# Side-chain recognition between a minibinder and a STAS domain

A leucine at the end of a helix stood out on the target, a STAS domain-containing protein from Nitrospirota. With a neighboring methionine and isoleucine, it offered a nonpolar patch to a 92-residue minibinder.

Target sequence: MNNFSILSKTINGIVIFLPKGYVNDLGAENLEHACEEFLSKEMKKVVINFSEIQYINSIGASIFTGIVQKIAEHNGMLCFTNMKKVHSDVFEMLGITRHVKVFKEEKDAVNFLKESN

Starting binder: SEDDNLTSEEIIERAFRHAERLLRRLRRGRRRGDEDLDDVVDEIDNDDYFGVLMYLVIKGDFDDAEFYARQLKNKRIRRRALNMIDFFWWLN

In silico complex, binder last:
């Protein structure tokens, strides 16, 4: 909660979120809200870069399901990048990553999304 | 610490064992009656409770997941849990 922040940047109609710290109830809700704000502006190509995430709890993980659903409802595309192995394995076990393209590095996700028009 | 050296598989296995232990407590409370179930629900923090719900969803036990989600007394947390379960139901 108190150790959570989000940086965002845009490139060629792609929004890139860099959440930092602990993705708990409040942290993940803030990320979800930030995603909704950009979706409302028709920015439907979204990258979440995990490189600065230290910890994701169960409630935080559940909120990622909401993010996936909201982007799908807007016919958008969601990529995850820079995931630690434990995070990617848990998300794969939950099935979350079946609906998200995962790349090792942010630049690869950006290149993928540029070509998807 | 040595916890920092755990593999993903070890972390997941520990989470499953923890969820199974909590689920056994919930099932015992359920068999004993509504008052005992409520007591068990109140003893489990929300993060651990969501761990149990995710475990049930992974196993495909959606009816049980929904039942235990509905035992949560906080309306906001209960709605979040039910929405998560609905999401995974549509995925499968």
């Amino acid at each position: 909660m108190n150790n959570f922040s989000i940086l965002s940047k845009t490139i060629n109609g792609i929004v890139i979120f860099l959440p930092k710290g602990y993705v708990n109830d409040l942290g993940a809700e803030n990320l979800e809200h930030a995603c909704e704000e950009f979706l409302s502006k028709e920015m439907k190509k979204v990258v979440i870069n995990f490189s600065e995430i230290q910890y994701i709890n169960s409630i935080g993980a559940s909120i990622f399901t909401g993010i996936v659903q909201k982007i799908a409802e807007h016919n958008g595309m969601l990529c995850f990048t820079n995931m630690k192995k434990v995070h990617s394995d848990v998300f794969e076990m939950l099935g979350i990553t079946r609906h998200v393209k995962v790349f090792k590095e942010e630049k690869d996700a950006v290149n993928f999304l540029k070509e998807s028009n | 610490s040595e916890d920092d050296n755990l593999t993903s598989e070890e972390i997941i296995e520990r989470a499953f064992r923890h969820a199974e232990r909590l689920l056994r407590r919930l099932r015992r409370g359920r068999r004993r009656g509504d008052e005992d179930l409520d007591d068990v629900v109140d003893e489990i923090d929300n993060d651990d409770y969501f761990g149990v719900l995710m475990y049930l969803v992974i196993k495909g036990d959606f009816d049980d997941a929904e039942f235990y989600a509905r035992q949560l007394k906080n309306k906001r947390i209960r709605r979040r849990a039910l929405n998560m379960i609905d999401f995974f139901w549509w995925l499968n």

All structures and binding outcomes here were computed rather than measured.

That leucine, target L94, initially touched the binder's third and fifth helices, while the first helix lay against target V86, V90 and M93. Each step was compared with the reference, meaning the best design so far. Replacements always refer to the binder.

## 1. I12F and R76H

The binder was changed by I12F and R76H, and predicted binding was impaired. In helix 1, I12 had rested against target V90 and M93; in helix 5, R76 had formed salt bridges with target D25 and E29. The variant could not be placed reliably, so its contacts explained nothing. Neither replacement was kept.

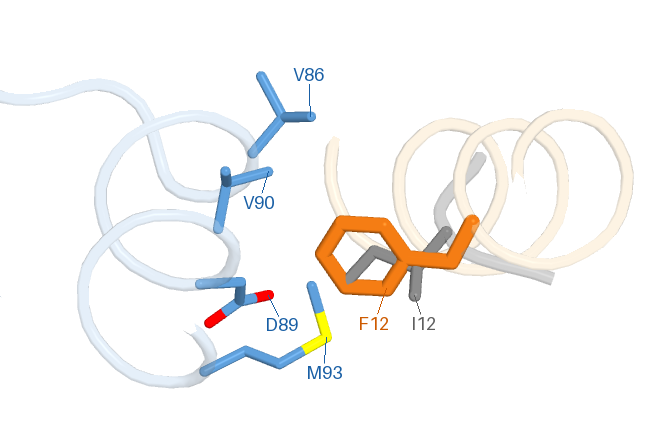
I12F beside target V86, D89, V90 and M93, with the old side chain gray, the new one orange and target residues blue. The close-ups each come from a single predicted structure, whose polar contacts are dashed; the discussion ignores those that don't recur across predictions.

## 2. F88V

Variant F88V was predicted to be strongly affinity-enhancing. The helix 5 phenylalanine had touched target T65, L94 and I96, whereas valine touched only L94, and binder M84 now reached T65. A smaller side chain probably let the helix settle more comfortably. This variant became the reference.

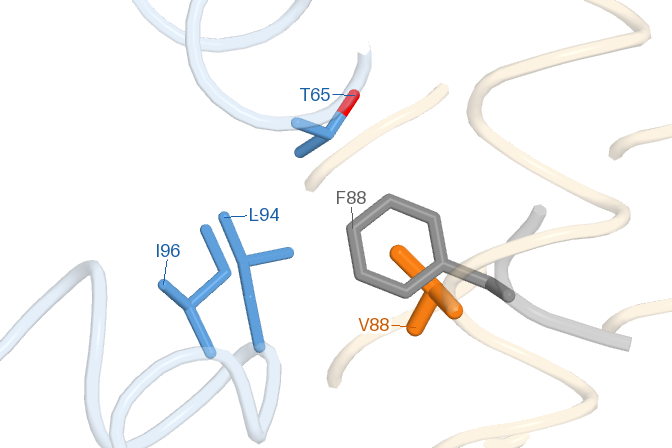
F88V beside target T65, L94 and I96.

## 3. M54W

Relative to the reference, M54W sharply reduced modelled binding. In helix 3, tryptophan retained methionine's contacts with target S58, A61 and L94, added S62 and T65, and hydrogen-bonded to the S58 backbone. However, binder M84 lost target T65, and binder V88 and N92 lost L94, suggesting that the bulky ring displaced its neighbors. Methionine stayed.

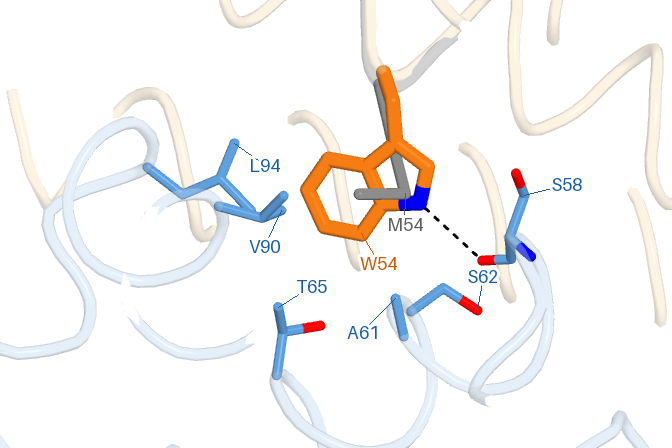
M54W among target S58, A61, S62, T65 and L94.

## 4. S8E

Variant S8E behaved as a compromised binder in the prediction. The helix 1 serine had hydrogen-bonded to target D89. Glutamate bonded to the backbone of target K85 and V86 but brought a negative charge close to D89, and repulsion plausibly outweighed the gain. Serine was retained.

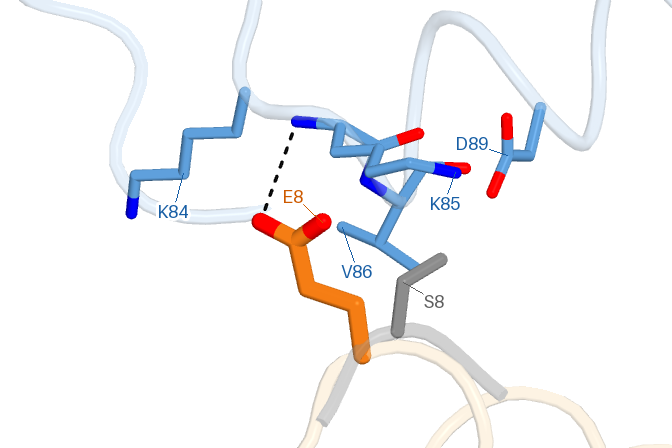
S8E near target K85, V86 and D89.

## 5. S8R and N92S

The binder received S8R and N92S, and a large computed impairment followed. Position 8 left target K85, V86 and D89 for M93, while terminal position 92 lost its hydrogen bond to the target L94 backbone. Binder I12 and F16 also lost nonpolar contacts, suggesting that helix 1 had shifted. The effects could not be separated, and both replacements were dropped.

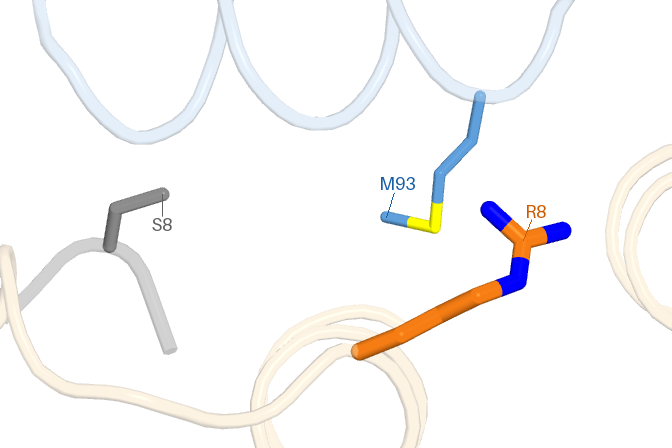
S8R near target M93, with the old binder overlaid on the new pose.

## 6. F50M and L91E

The combination of F50M and L91E was computed to be affinity-enhancing. In helix 3, methionine covered target S58, I59 and S62 as phenylalanine had. In helix 5, glutamate gave up leucine's packing against target G95 and I96 but added a hydrogen bond to H99, while binder F87 picked up G95 and I96.

An acid may suit the edge formed by target R98 and H99, although neither replacement could be credited alone. Both entered the reference.

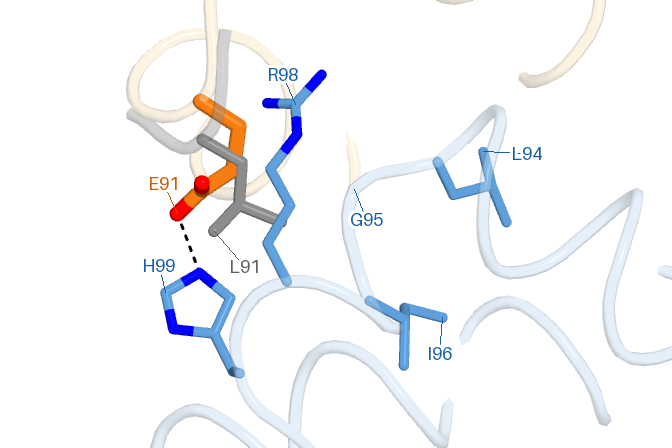
L91E beside target G95, I96, R98 and H99.

## 7. V88Y

Against the new reference, V88Y greatly reduced predicted binding. Tyrosine kept valine's contact with target L94, hydrogen-bonded to its backbone and reached T65, but binder S8 lost its packing against target K85 and V86. Like the original phenylalanine, this ring was probably too large for the position. Valine stayed.

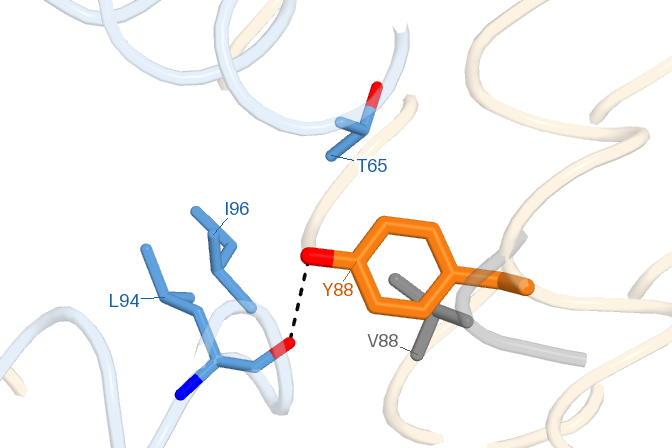
V88Y against target T65, L94 and I96.

## 8. R80S

Variant R80S was modelled as a binder equivalent to the reference. The helix 5 arginine had paired with target E29 and E32 and leaned on I63. Serine instead hydrogen-bonded to target S62, and binder I77 gained contact with target I59, perhaps compensating for the lost salt bridges. The reference stood.

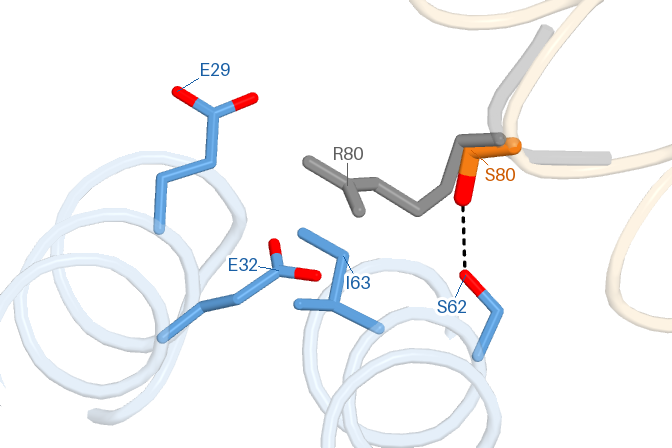
R80S with target E29, E32, S62 and I63.

## 9. F16I

The binder was changed by F16I, with no net effect on computed binding. The helix 1 phenylalanine had only grazed target M93, and isoleucine made no lasting contact, so there was apparently little to lose. F16 remained.

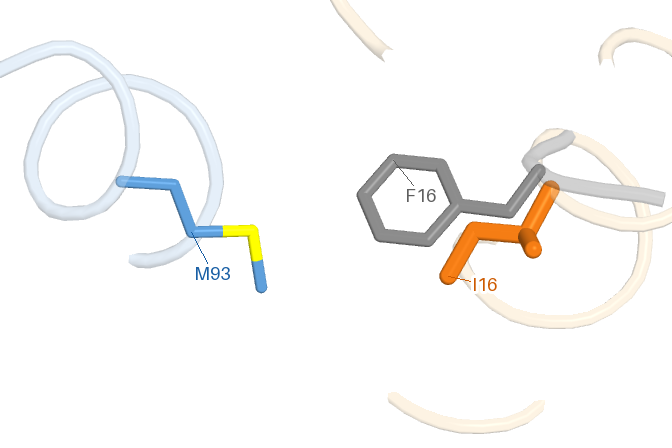
F16I near target M93.

## 10. F87R

Variant F87R was predicted to be severely affinity-lowering. The helix 5 ring had lain across target T65, V68, G95, I96 and H99. Arginine touched T65 and Q69 and hydrogen-bonded to the T65 backbone. Placing a charge over this largely nonpolar surface was probably costly, and the replacement was discarded.

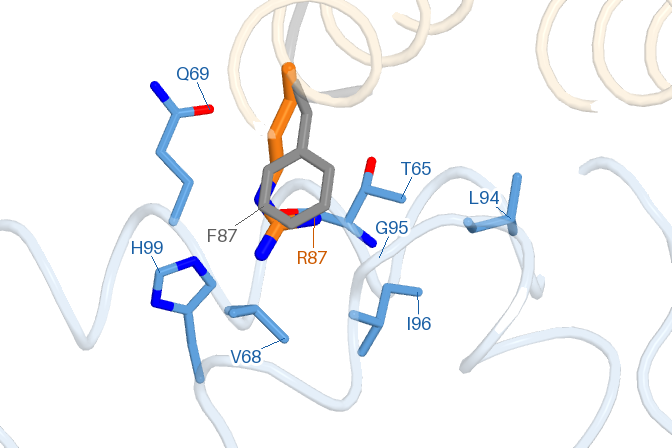
F87R among target T65, V68, Q69, I96 and H99.

## 11. R76H

On its own, R76H did essentially nothing to modelled binding. Histidine lost arginine's salt bridges to target D25 and E29, and binder R80 also lost its bridge to E29. Exposed ion pairs often contribute little because water competes for them. The result pointed toward I12F as the liability in step 1, though the reference had since changed. Arginine was kept.

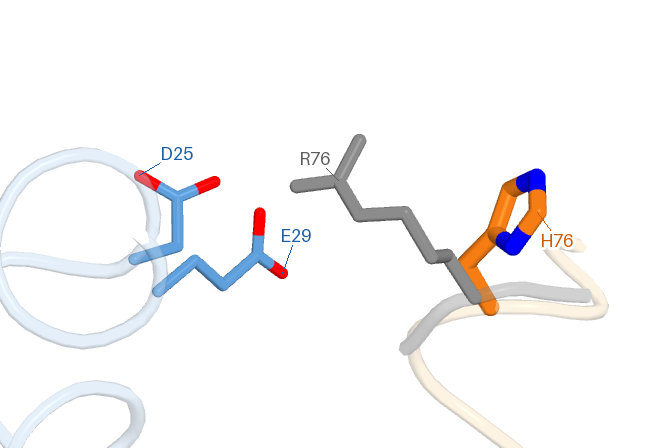
R76H near target D25 and E29.

## 12. D47G and N92T

The variant carrying D47G and N92T matched the reference in predicted binding. In helix 3, aspartate had hydrogen-bonded to target N57 and the backbone of S58 and I59; glycine scarcely reached that segment. Position 92 remained in marginal contact. The contacts did not explain why losing those bonds cost so little. Neither replacement was carried forward.

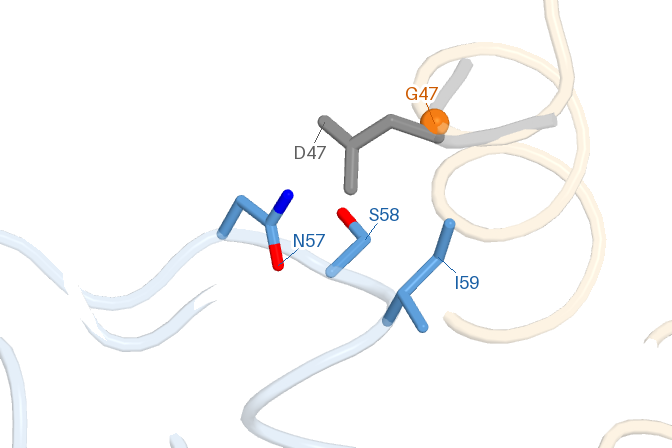
D47G beside target N57, S58 and I59.

## 13. G51S

The replacement G51S left computed binding about the same. Glycine and serine alike only brushed target S58 from helix 3, and the added hydroxyl found no target partner. Glycine stayed.

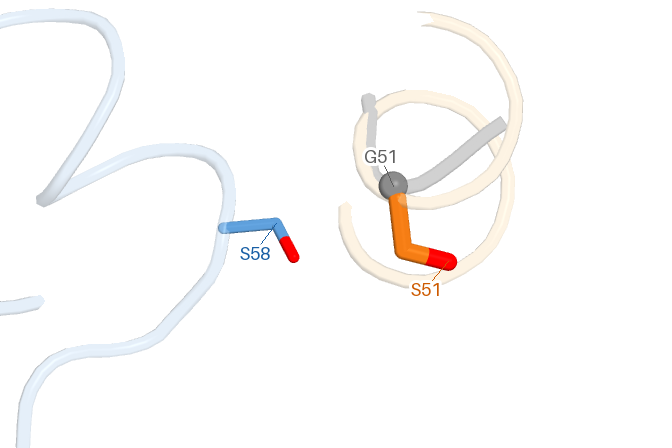
G51S next to target S58.

## 14. M50T

Variant M50T was predicted to be affinity-preserving. Threonine held on to target S58 and I59 but lost S62, and binder R76 lost its bridge to target D25. A long side chain seemed unnecessary here, although the reference kept methionine.

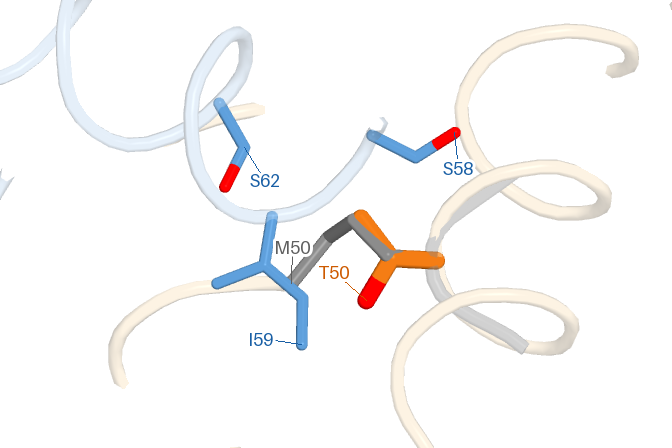
M50T against target S58, I59 and S62.

## 15. M84L

Relative to the reference, M84L made essentially no difference to modelled binding. Both side chains rested on target S62 from helix 5, consistent with an exchange between nonpolar residues of similar volume. It was not adopted.

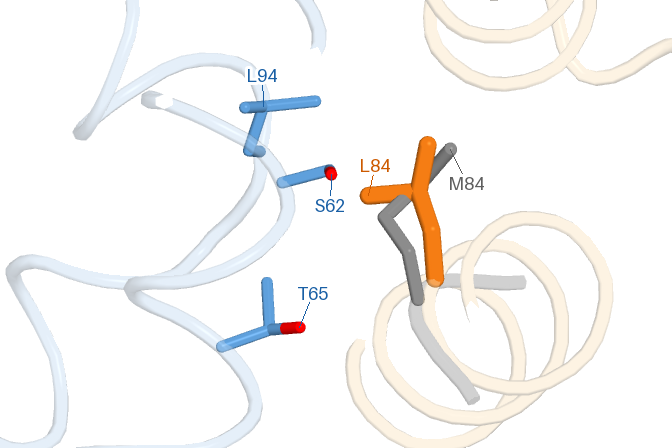
M84L with target S62, T65 and L94.

## 16. R80H

Variant R80H behaved as an improved binder in the prediction. Histidine traded the salt bridges with target E29 and E32 for a hydrogen bond and packing at E29, while keeping I63. Binder I77 also reached target I59.

Serine had allowed that same I77 contact without a net gain, so histidine's advantage may have lain in making room while still engaging E29 and I63. It entered the reference.

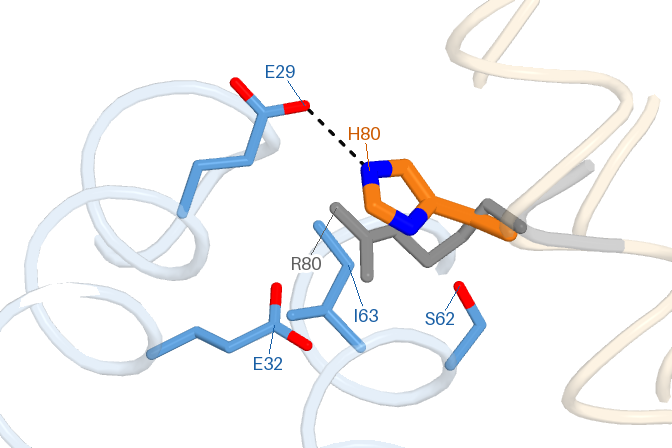
R80H among target E29, E32, S62 and I63.

## 17. F87I

The binder was changed by F87I, and predicted binding showed no net change. Isoleucine retained target T65 and Q69 but lost V68, G95, I96 and H99, and binder E91 lost a salt bridge to target R98. This tolerance suggested that arginine had suffered more from its charge than from the missing ring. Phenylalanine stayed.

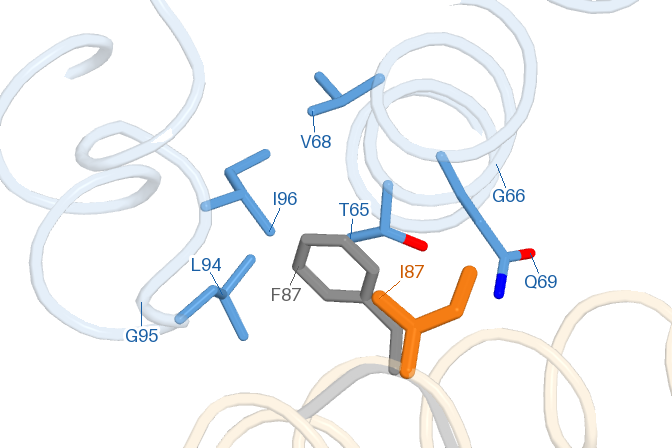
F87I beside target T65, V68, Q69, G95 and I96.

## The resulting design

The best design overall came from step 16 and carried F50M, R80H, F88V and L91E. It was predicted to bind far better than the start, with a confidently modelled interface.

Final binder: SEDDNLTSEEIIERAFRHAERLLRRLRRGRRRGDEDLDDVVDEIDNDDYMGVLMYLVIKGDFDDAEFYARQLKNKRIRRHALNMIDFVWWEN

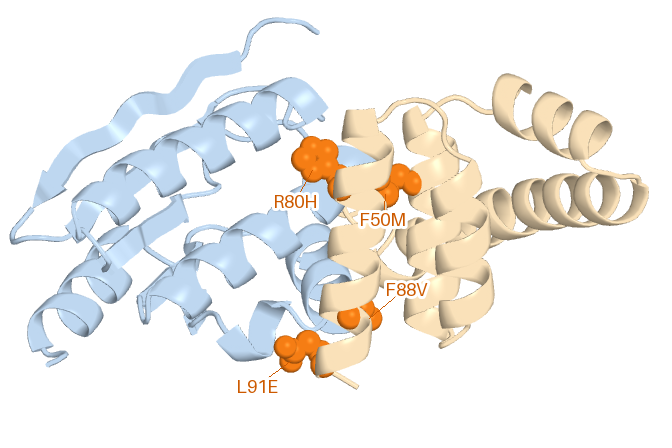
The final complex, with the target pale blue, the binder pale orange and side chains that differ from the start as orange spheres.

## What this target wants from a binder

The predictions favored nonpolar side chains of restrained size around target L94: valine at binder position 88 and methionine at 54, alongside the unvaried I58. Position 87 accepted either phenylalanine or isoleucine. On helix 1, they favored serine at 8 facing target D89 and, less certainly, isoleucine at 12 against target V90 and M93.

At the polar edges, they favored histidine at binder position 80, against target E29 and I63. Glutamate at 91 appeared to suit target R98 and H99, though it was introduced only together with F50M. Binder positions 16, 47, 50, 51, 76 and 84 tolerated change.

The features to avoid were aromatic bulk at 54 or 88, a positive charge at 87 and a negative charge at 8, even where they brought new hydrogen bonds.